Substitutions in an antibody Fv modelled against arsenate reductase/regulatory protein Spx

The target was arsenate reductase/regulatory protein Spx from Chloroflexota, possibly a single domain of it: MSQDELLALLAGRSPREAFSFKSPSVKKLELDPDALTDDQMLELMVKEPRLLRRPVVVMGDNVLFGPNLKTLEAAIAG

The starting Fv, with its heavy chain (HC) and light chain (LC) each numbered sequentially, was: VH: QVQLQQSDAELVKPGASVKISCKASGYLSYLFKLHWVKQKPEQGLEWIGYIRIGNGYTKYNEKFKGKATLTADKSSSTAYMQLNSLTSEDSAVYFCKMMLDSYWGQGTTLTVSS VL: DIVMTQSQKFMSTSLGNRVSVTCKASQNVGDDVAWFQQKPGQSPKTLIYSASSRASGVPDRFTGSGSGTDFTLTINNVQSEDLAEYFCQQTKSYPRTFGGGTKLEIK

Predicted complex (target, then binder):
């Protein structure tokens, strides 16, 4: 996934909404996510795909990053 | 992939200071913690501290506060460790390392001899 | 500071055998333990991080196990190139601390 593609999926939202804070890659790379800028998070998610919350669910104009079942059910109902 | 290249071995006199370097190459290397480790044959391995090259943030082992000073140059992606007031106890091999799963630098041997 | 203890300073084995190197933490470190291999005259090489995750390029005959306070590095099918010293390190809290090492000899 390119950085432009990820930016399009975010649609103006913060990269922090797509970032996987619990990813094994956070520990492996010894990251401090609280100290990362939005641009740094974007670049990390592109270069280290395990830092991107998955699955990425596209429903029309709505994009969800790593939704649980309750979140998916709410999005379908709405 | 990150690669770490350290400066050459040093032979110095007691009381002097020395500055050793570790050049990090690889994508986004400036974001990661660069750790320094001391190894003496009889005393094993000791963690000295780390620096983030990109913002200069440091954390030190209390045992090395006042002995070691960690700095970095973001433009060259290089970390530095200055060791002050050298004694024979500072004679060791010093390593840099990055990430939990990365390779270590090749080591820099410091010999403090009168 | 968390003390990491490797109770066996030396171990001897034969080619093809299975050997286990142990490491005990003075307090609970979760799974925050790494294992390193150091051959004479060389820098350490990371084998295992997070107790059981193999570092890139490390053969699958090296496995890590344990959590909390008791950790094990297991080398299956020992090869001649495994002649080295093995260190554990806790990565839970600062200062990060190393075990004293275990030297593996191969007969």

Binding was never measured, and every structure and outcome below is a computed prediction.

Round 1 combined HC L28Y/M99Y/D101Y with LC D32E, and predicted affinity fell sharply from that of the starting design, which served as the template. In the template, HC L28 lay against target E43 and L44, HC M99 against target L29 and HC D101 against target K28, while LC D32 formed a salt bridge with target K27. The variant could not be placed reliably. The bulky tyrosines may have crowded the interface.

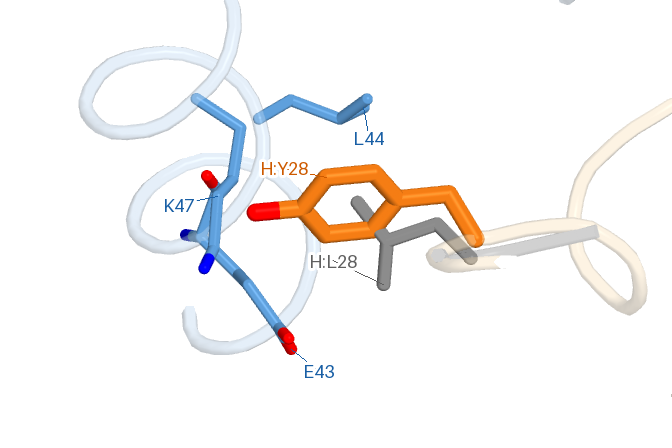
HC L28Y laid onto the template's pose near target E43, L44 and K47, with the old side chain gray, the new one orange and target residues blue. These views use one predicted model apiece and draw its polar contacts as dashes; the text follows the consensus of the predictions, so the two can differ.

Round 2 tried HC L28E/Y30M/D101Q with LC S50H, which lost to the template on predicted binding by a wide margin. HC Y30 had only grazed target Q40 and E43, and LC S50 target K27. No dependable binding geometry emerged. Plausibly, glutamate at HC 28 put negative charge beside target E43, while glutamine at HC 101 removed it from beside target K28.

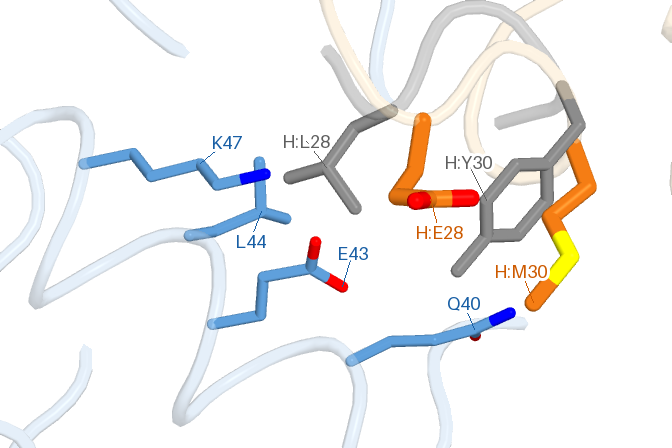
HC L28E/Y30M with target Q40, E43, L44 and K47.

Round 3 introduced LC D32E/R96I, which on this prediction weakened binding. The longer glutamate kept its charge but merely brushed target K27, and isoleucine could not replace the salt bridge from LC R96 to target E30. A new contact between HC K33 and target E30 apparently did not make up for the lost charge pairs.

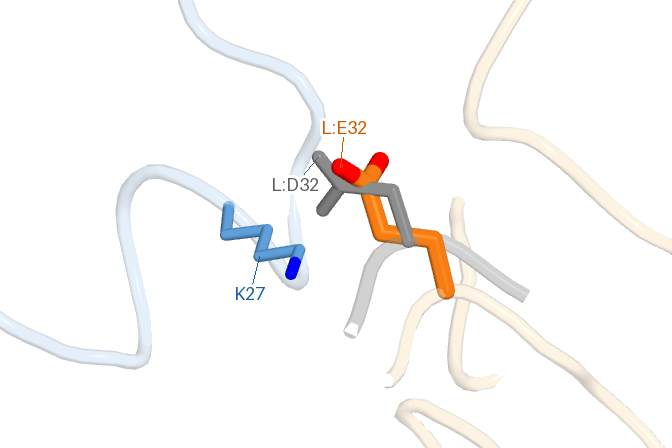
LC D32E with target K27.

In round 4, with HC M99A/L100M and LC D31S/T91Y, expected affinity dropped steeply. HC L100 had rested against target K27, K28 and E30, with a backbone-to-backbone hydrogen bond to K28. LC D31 had paired with target K27, whereas LC T91 had no consistent contact. The variant's position was uncertain, but serine could not have kept the charge pair, and alanine offered target L29 little surface.

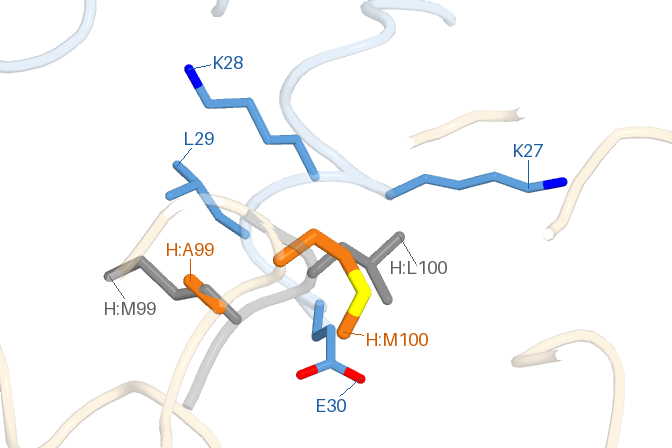
HC M99A/L100M with target K27, K28, L29 and E30.

Round 5 paired HC L28V with LC Y49A and was predicted to bind less well than the template. The shorter valine still reached target E43 but no longer L44. Alanine gave up the contact that framework residue LC Y49 had made with target K28. HC D101 gained a salt bridge to that lysine, so the decline may have reflected lost nonpolar contact.

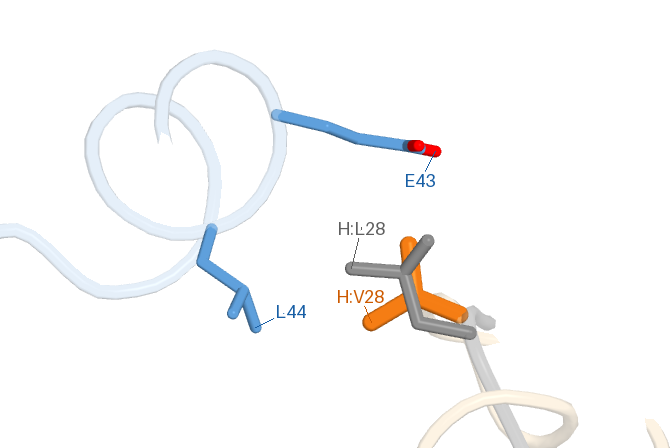
HC L28V with target E43 and L44.

Round 6 tested HC Y27Q/F32W, which by the prediction left binding about the same. Glutamine lay along target K47, as tyrosine had. HC F32 had touched target L29, L31 and L44, but tryptophan met only L29. Meanwhile, HC K33 and R52 gained salt bridges to target D32, perhaps offsetting that loss. The template was retained.

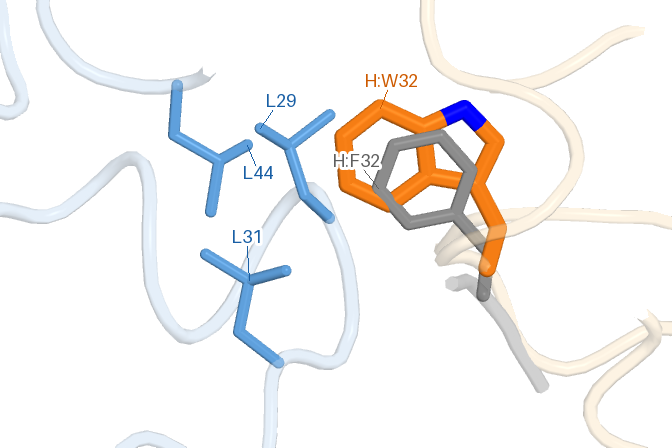
HC F32W with target L29, L31 and L44.

When the binder carried HC H35Y/L100W in round 7, its computed affinity fell greatly. HC H35 had hydrogen-bonded to target E30, which HC L100 also touched. The variant had no trustworthy placement. Both side chains grew, and either may have been too large for the space around that stretch of the target.

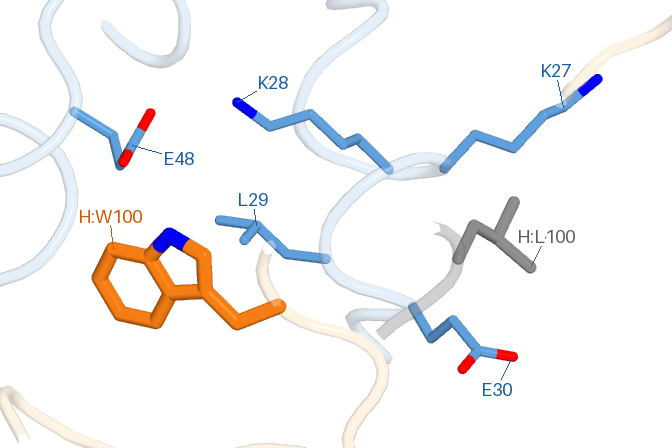
HC L100W laid onto the template's pose near target K27, K28, L29, E30 and E48.

Round 8 brought together HC M99P and LC R96W, a predicted loss on binding against the template. How the variant sat was unresolved. Tryptophan removed the charge with which LC R96 had engaged target E30, and proline may have distorted CDR-H3 where methionine had met target L29.

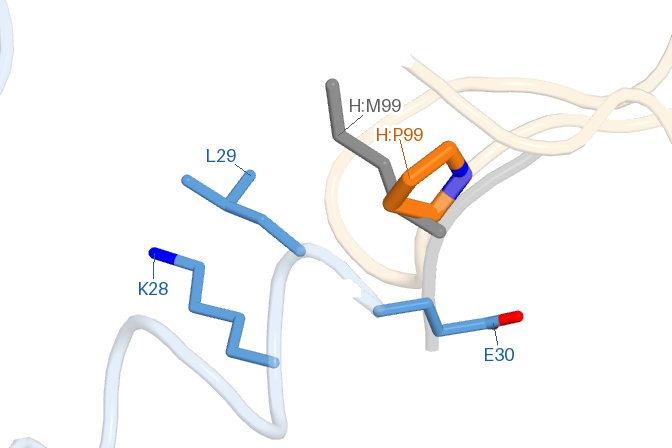
HC M99P with target K28, L29 and E30.

Round 9 made HC Y27E/L31I, which on this prediction strengthened binding. Glutamate kept the contact with target K47 and added a salt bridge, while isoleucine preserved leucine's contacts with target Q40 and L44. HC K33 and R52 again paired with target D32. Because those pairs had appeared in round 6 without a net gain, the bridge to target K47 was an attractive explanation, though it was not isolated. This variant became the template.

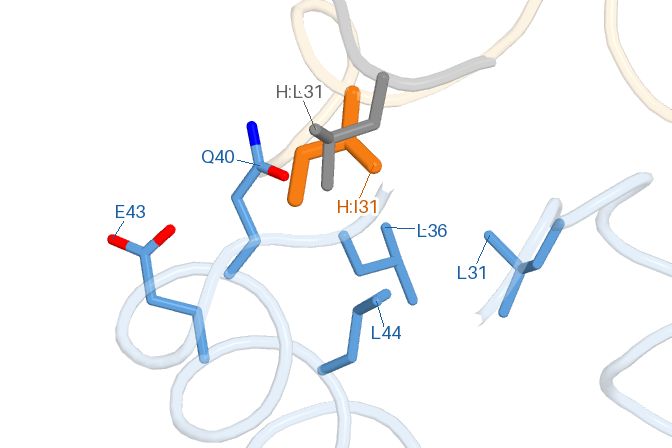
HC L31I with target L31, L36, Q40, E43 and L44.

In round 10, HC L100E with LC S50W lowered predicted affinity severely. The model could not settle on an arrangement for the pair of proteins. Glutamate may have been repelled by target E30, which leucine had touched, and tryptophan may not have fitted where serine had skimmed target K27.

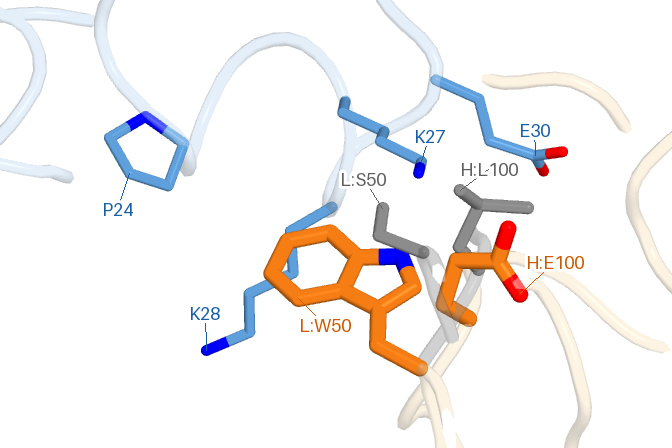
HC L100E and LC S50W with target P24, K27, K28 and E30.

Round 11 combined HC S29I/Y57N/M99N with LC K92Y and beat the template on computed binding. HC 29, HC 57 and LC 92 made no lasting target contact before or after. Asparagine at HC 99 still touched target L29, but a backbone hydrogen bond from that position to target E30 disappeared, as did the contact between HC F32 and target L44. The contacts did not explain the gain. All four substitutions passed into the template.

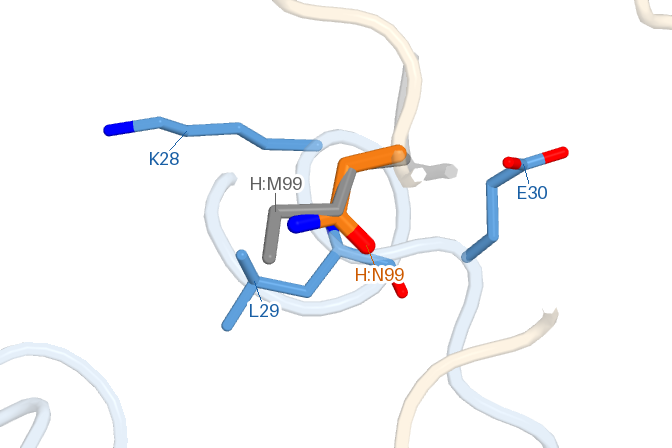
HC M99N with target K28, L29 and E30.

Round 12 applied HC E27D/R52F, and modelled binding became stronger. The shorter aspartate formed a salt bridge with target K47, which glutamate had touched but no longer bridged in the current template. Phenylalanine surrendered the bridge from HC R52 to target D32 and found no stable partner. Elsewhere, HC I31 reached target E43, and HC K33 hydrogen-bonded to the backbone of target E30. A better-seated CDR-H1 may have outweighed the loss, and both substitutions were carried forward.

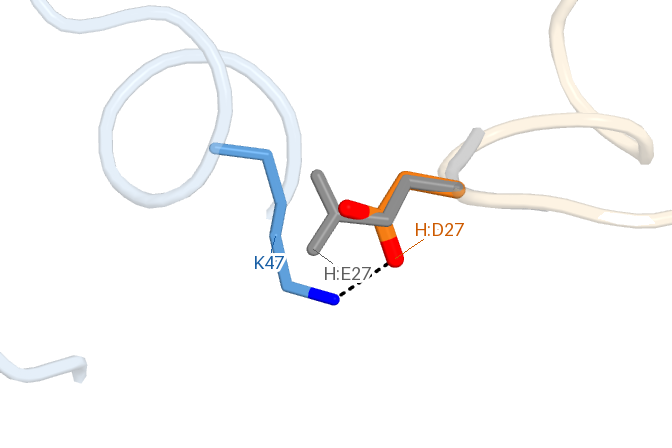
HC E27D with target K47.

With HC N99T/L100T and LC D32T/Y49Q in round 13, expected affinity declined steeply. No credible complex was obtained. The substitutions altered the partners of target L29 and E30, withdrew an acid from target K27 and took an aromatic ring from target K28. The damage could not be assigned to any one of them.

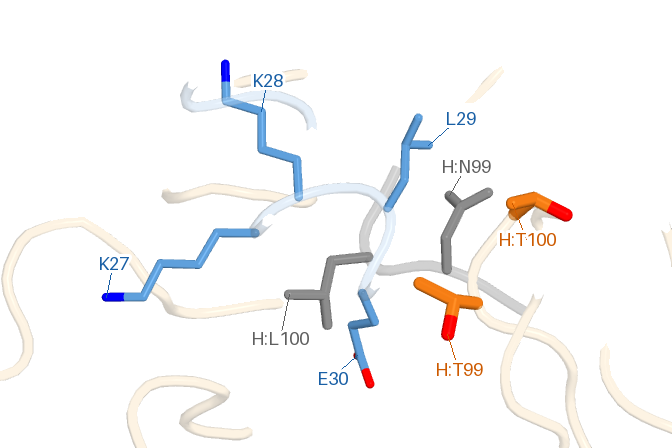
HC N99T/L100T with target K27, K28, L29 and E30.

Round 14 tried HC N99F/L100Q with LC D31N/Y49G, which was predicted to bind far less well than the template. Phenylalanine still met target L29, and glutamine kept the backbone hydrogen bond to target K28 but lost contact with target E30. Asparagine reduced the salt bridge with target K27 to a hydrogen bond, and glycine left target K28 without the tyrosine. Target E30 also lost its hydrogen bond from HC K33 and its salt bridge from HC K97. The backbone pairing alone therefore seemed insufficient.

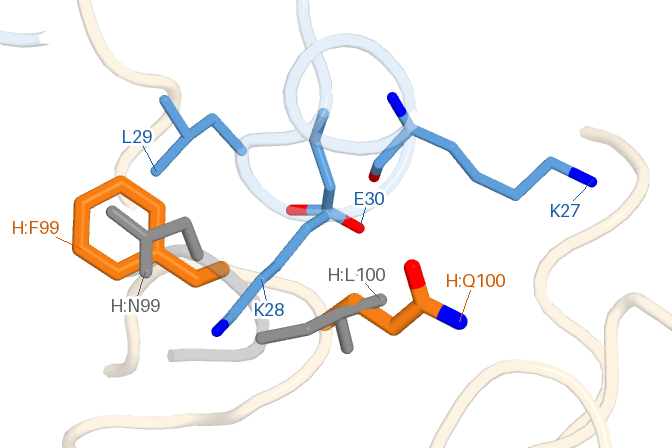
HC N99F/L100Q with target K27, K28, L29 and E30.

Round 15 joined HC F32M to LC D32R, which on this prediction made binding much weaker. HC F32 had covered target L29 and L31, and LC D32 had paired with target K27. The variant's orientation was unreliable. Arginine probably turned attraction to the lysine into repulsion, and flexible methionine may have been a poor replacement for the ring.

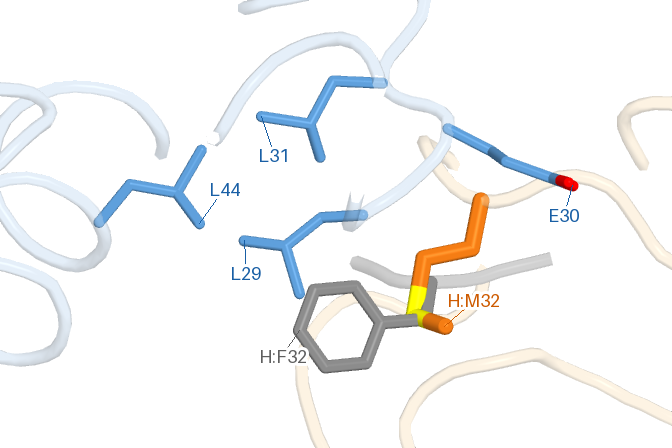
HC F32M with target L29, E30, L31 and L44.

The best design was the template from round 12, which had a confidently modelled interface and was predicted to bind far better than the start. It carried HC Y27D/S29I/L31I/R52F/Y57N/M99N and LC K92Y: VH: QVQLQQSDAELVKPGASVKISCKASGDLIYIFKLHWVKQKPEQGLEWIGYIFIGNGNTKYNEKFKGKATLTADKSSSTAYMQLNSLTSEDSAVYFCKMNLDSYWGQGTTLTVSS VL: DIVMTQSQKFMSTSLGNRVSVTCKASQNVGDDVAWFQQKPGQSPKTLIYSASSRASGVPDRFTGSGSGTDFTLTINNVQSEDLAEYFCQQTYSYPRTFGGGTKLEIK

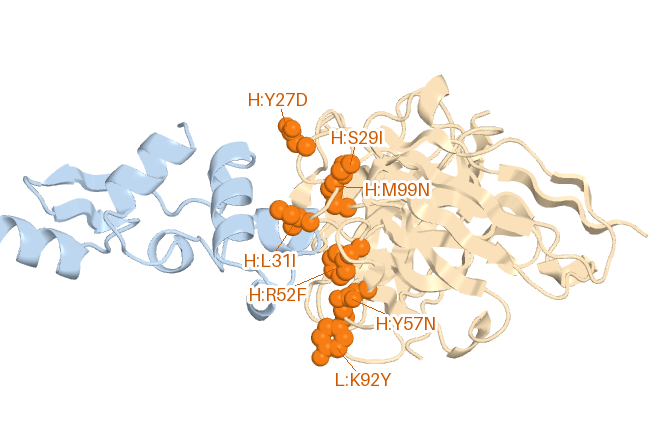
The final complex, with the target pale blue, the binder pale orange and side chains that differ from the start as orange spheres.

Overall, the predictions favored matching the target's charges. Target K27 was met by aspartates at LC 31 and 32, target K28 by HC D101 and the ring of LC Y49, and target K47 by an acid at HC 27. Target E30 was held by the basic HC K97 and LC R96, with hydrogen bonds from HC H35 and K33, the latter also pairing with target D32.

Between the charges, the models favored nonpolar side chains: leucine at HC 100 against target K28 and E30, phenylalanine at HC 32 over target L29 and L31, and HC L28 and I31 along the helix bearing target Q40, E43 and L44. HC 99 accommodated asparagine beside target L29, and arginine at HC 52 appeared dispensable.

The predictions argued against replacing HC L100 or L28, removing LC Y49 or R96, and lengthening, neutralizing or reversing the acids facing target K27. Every round changed several residues together, so these preferences remain inferences from combinations.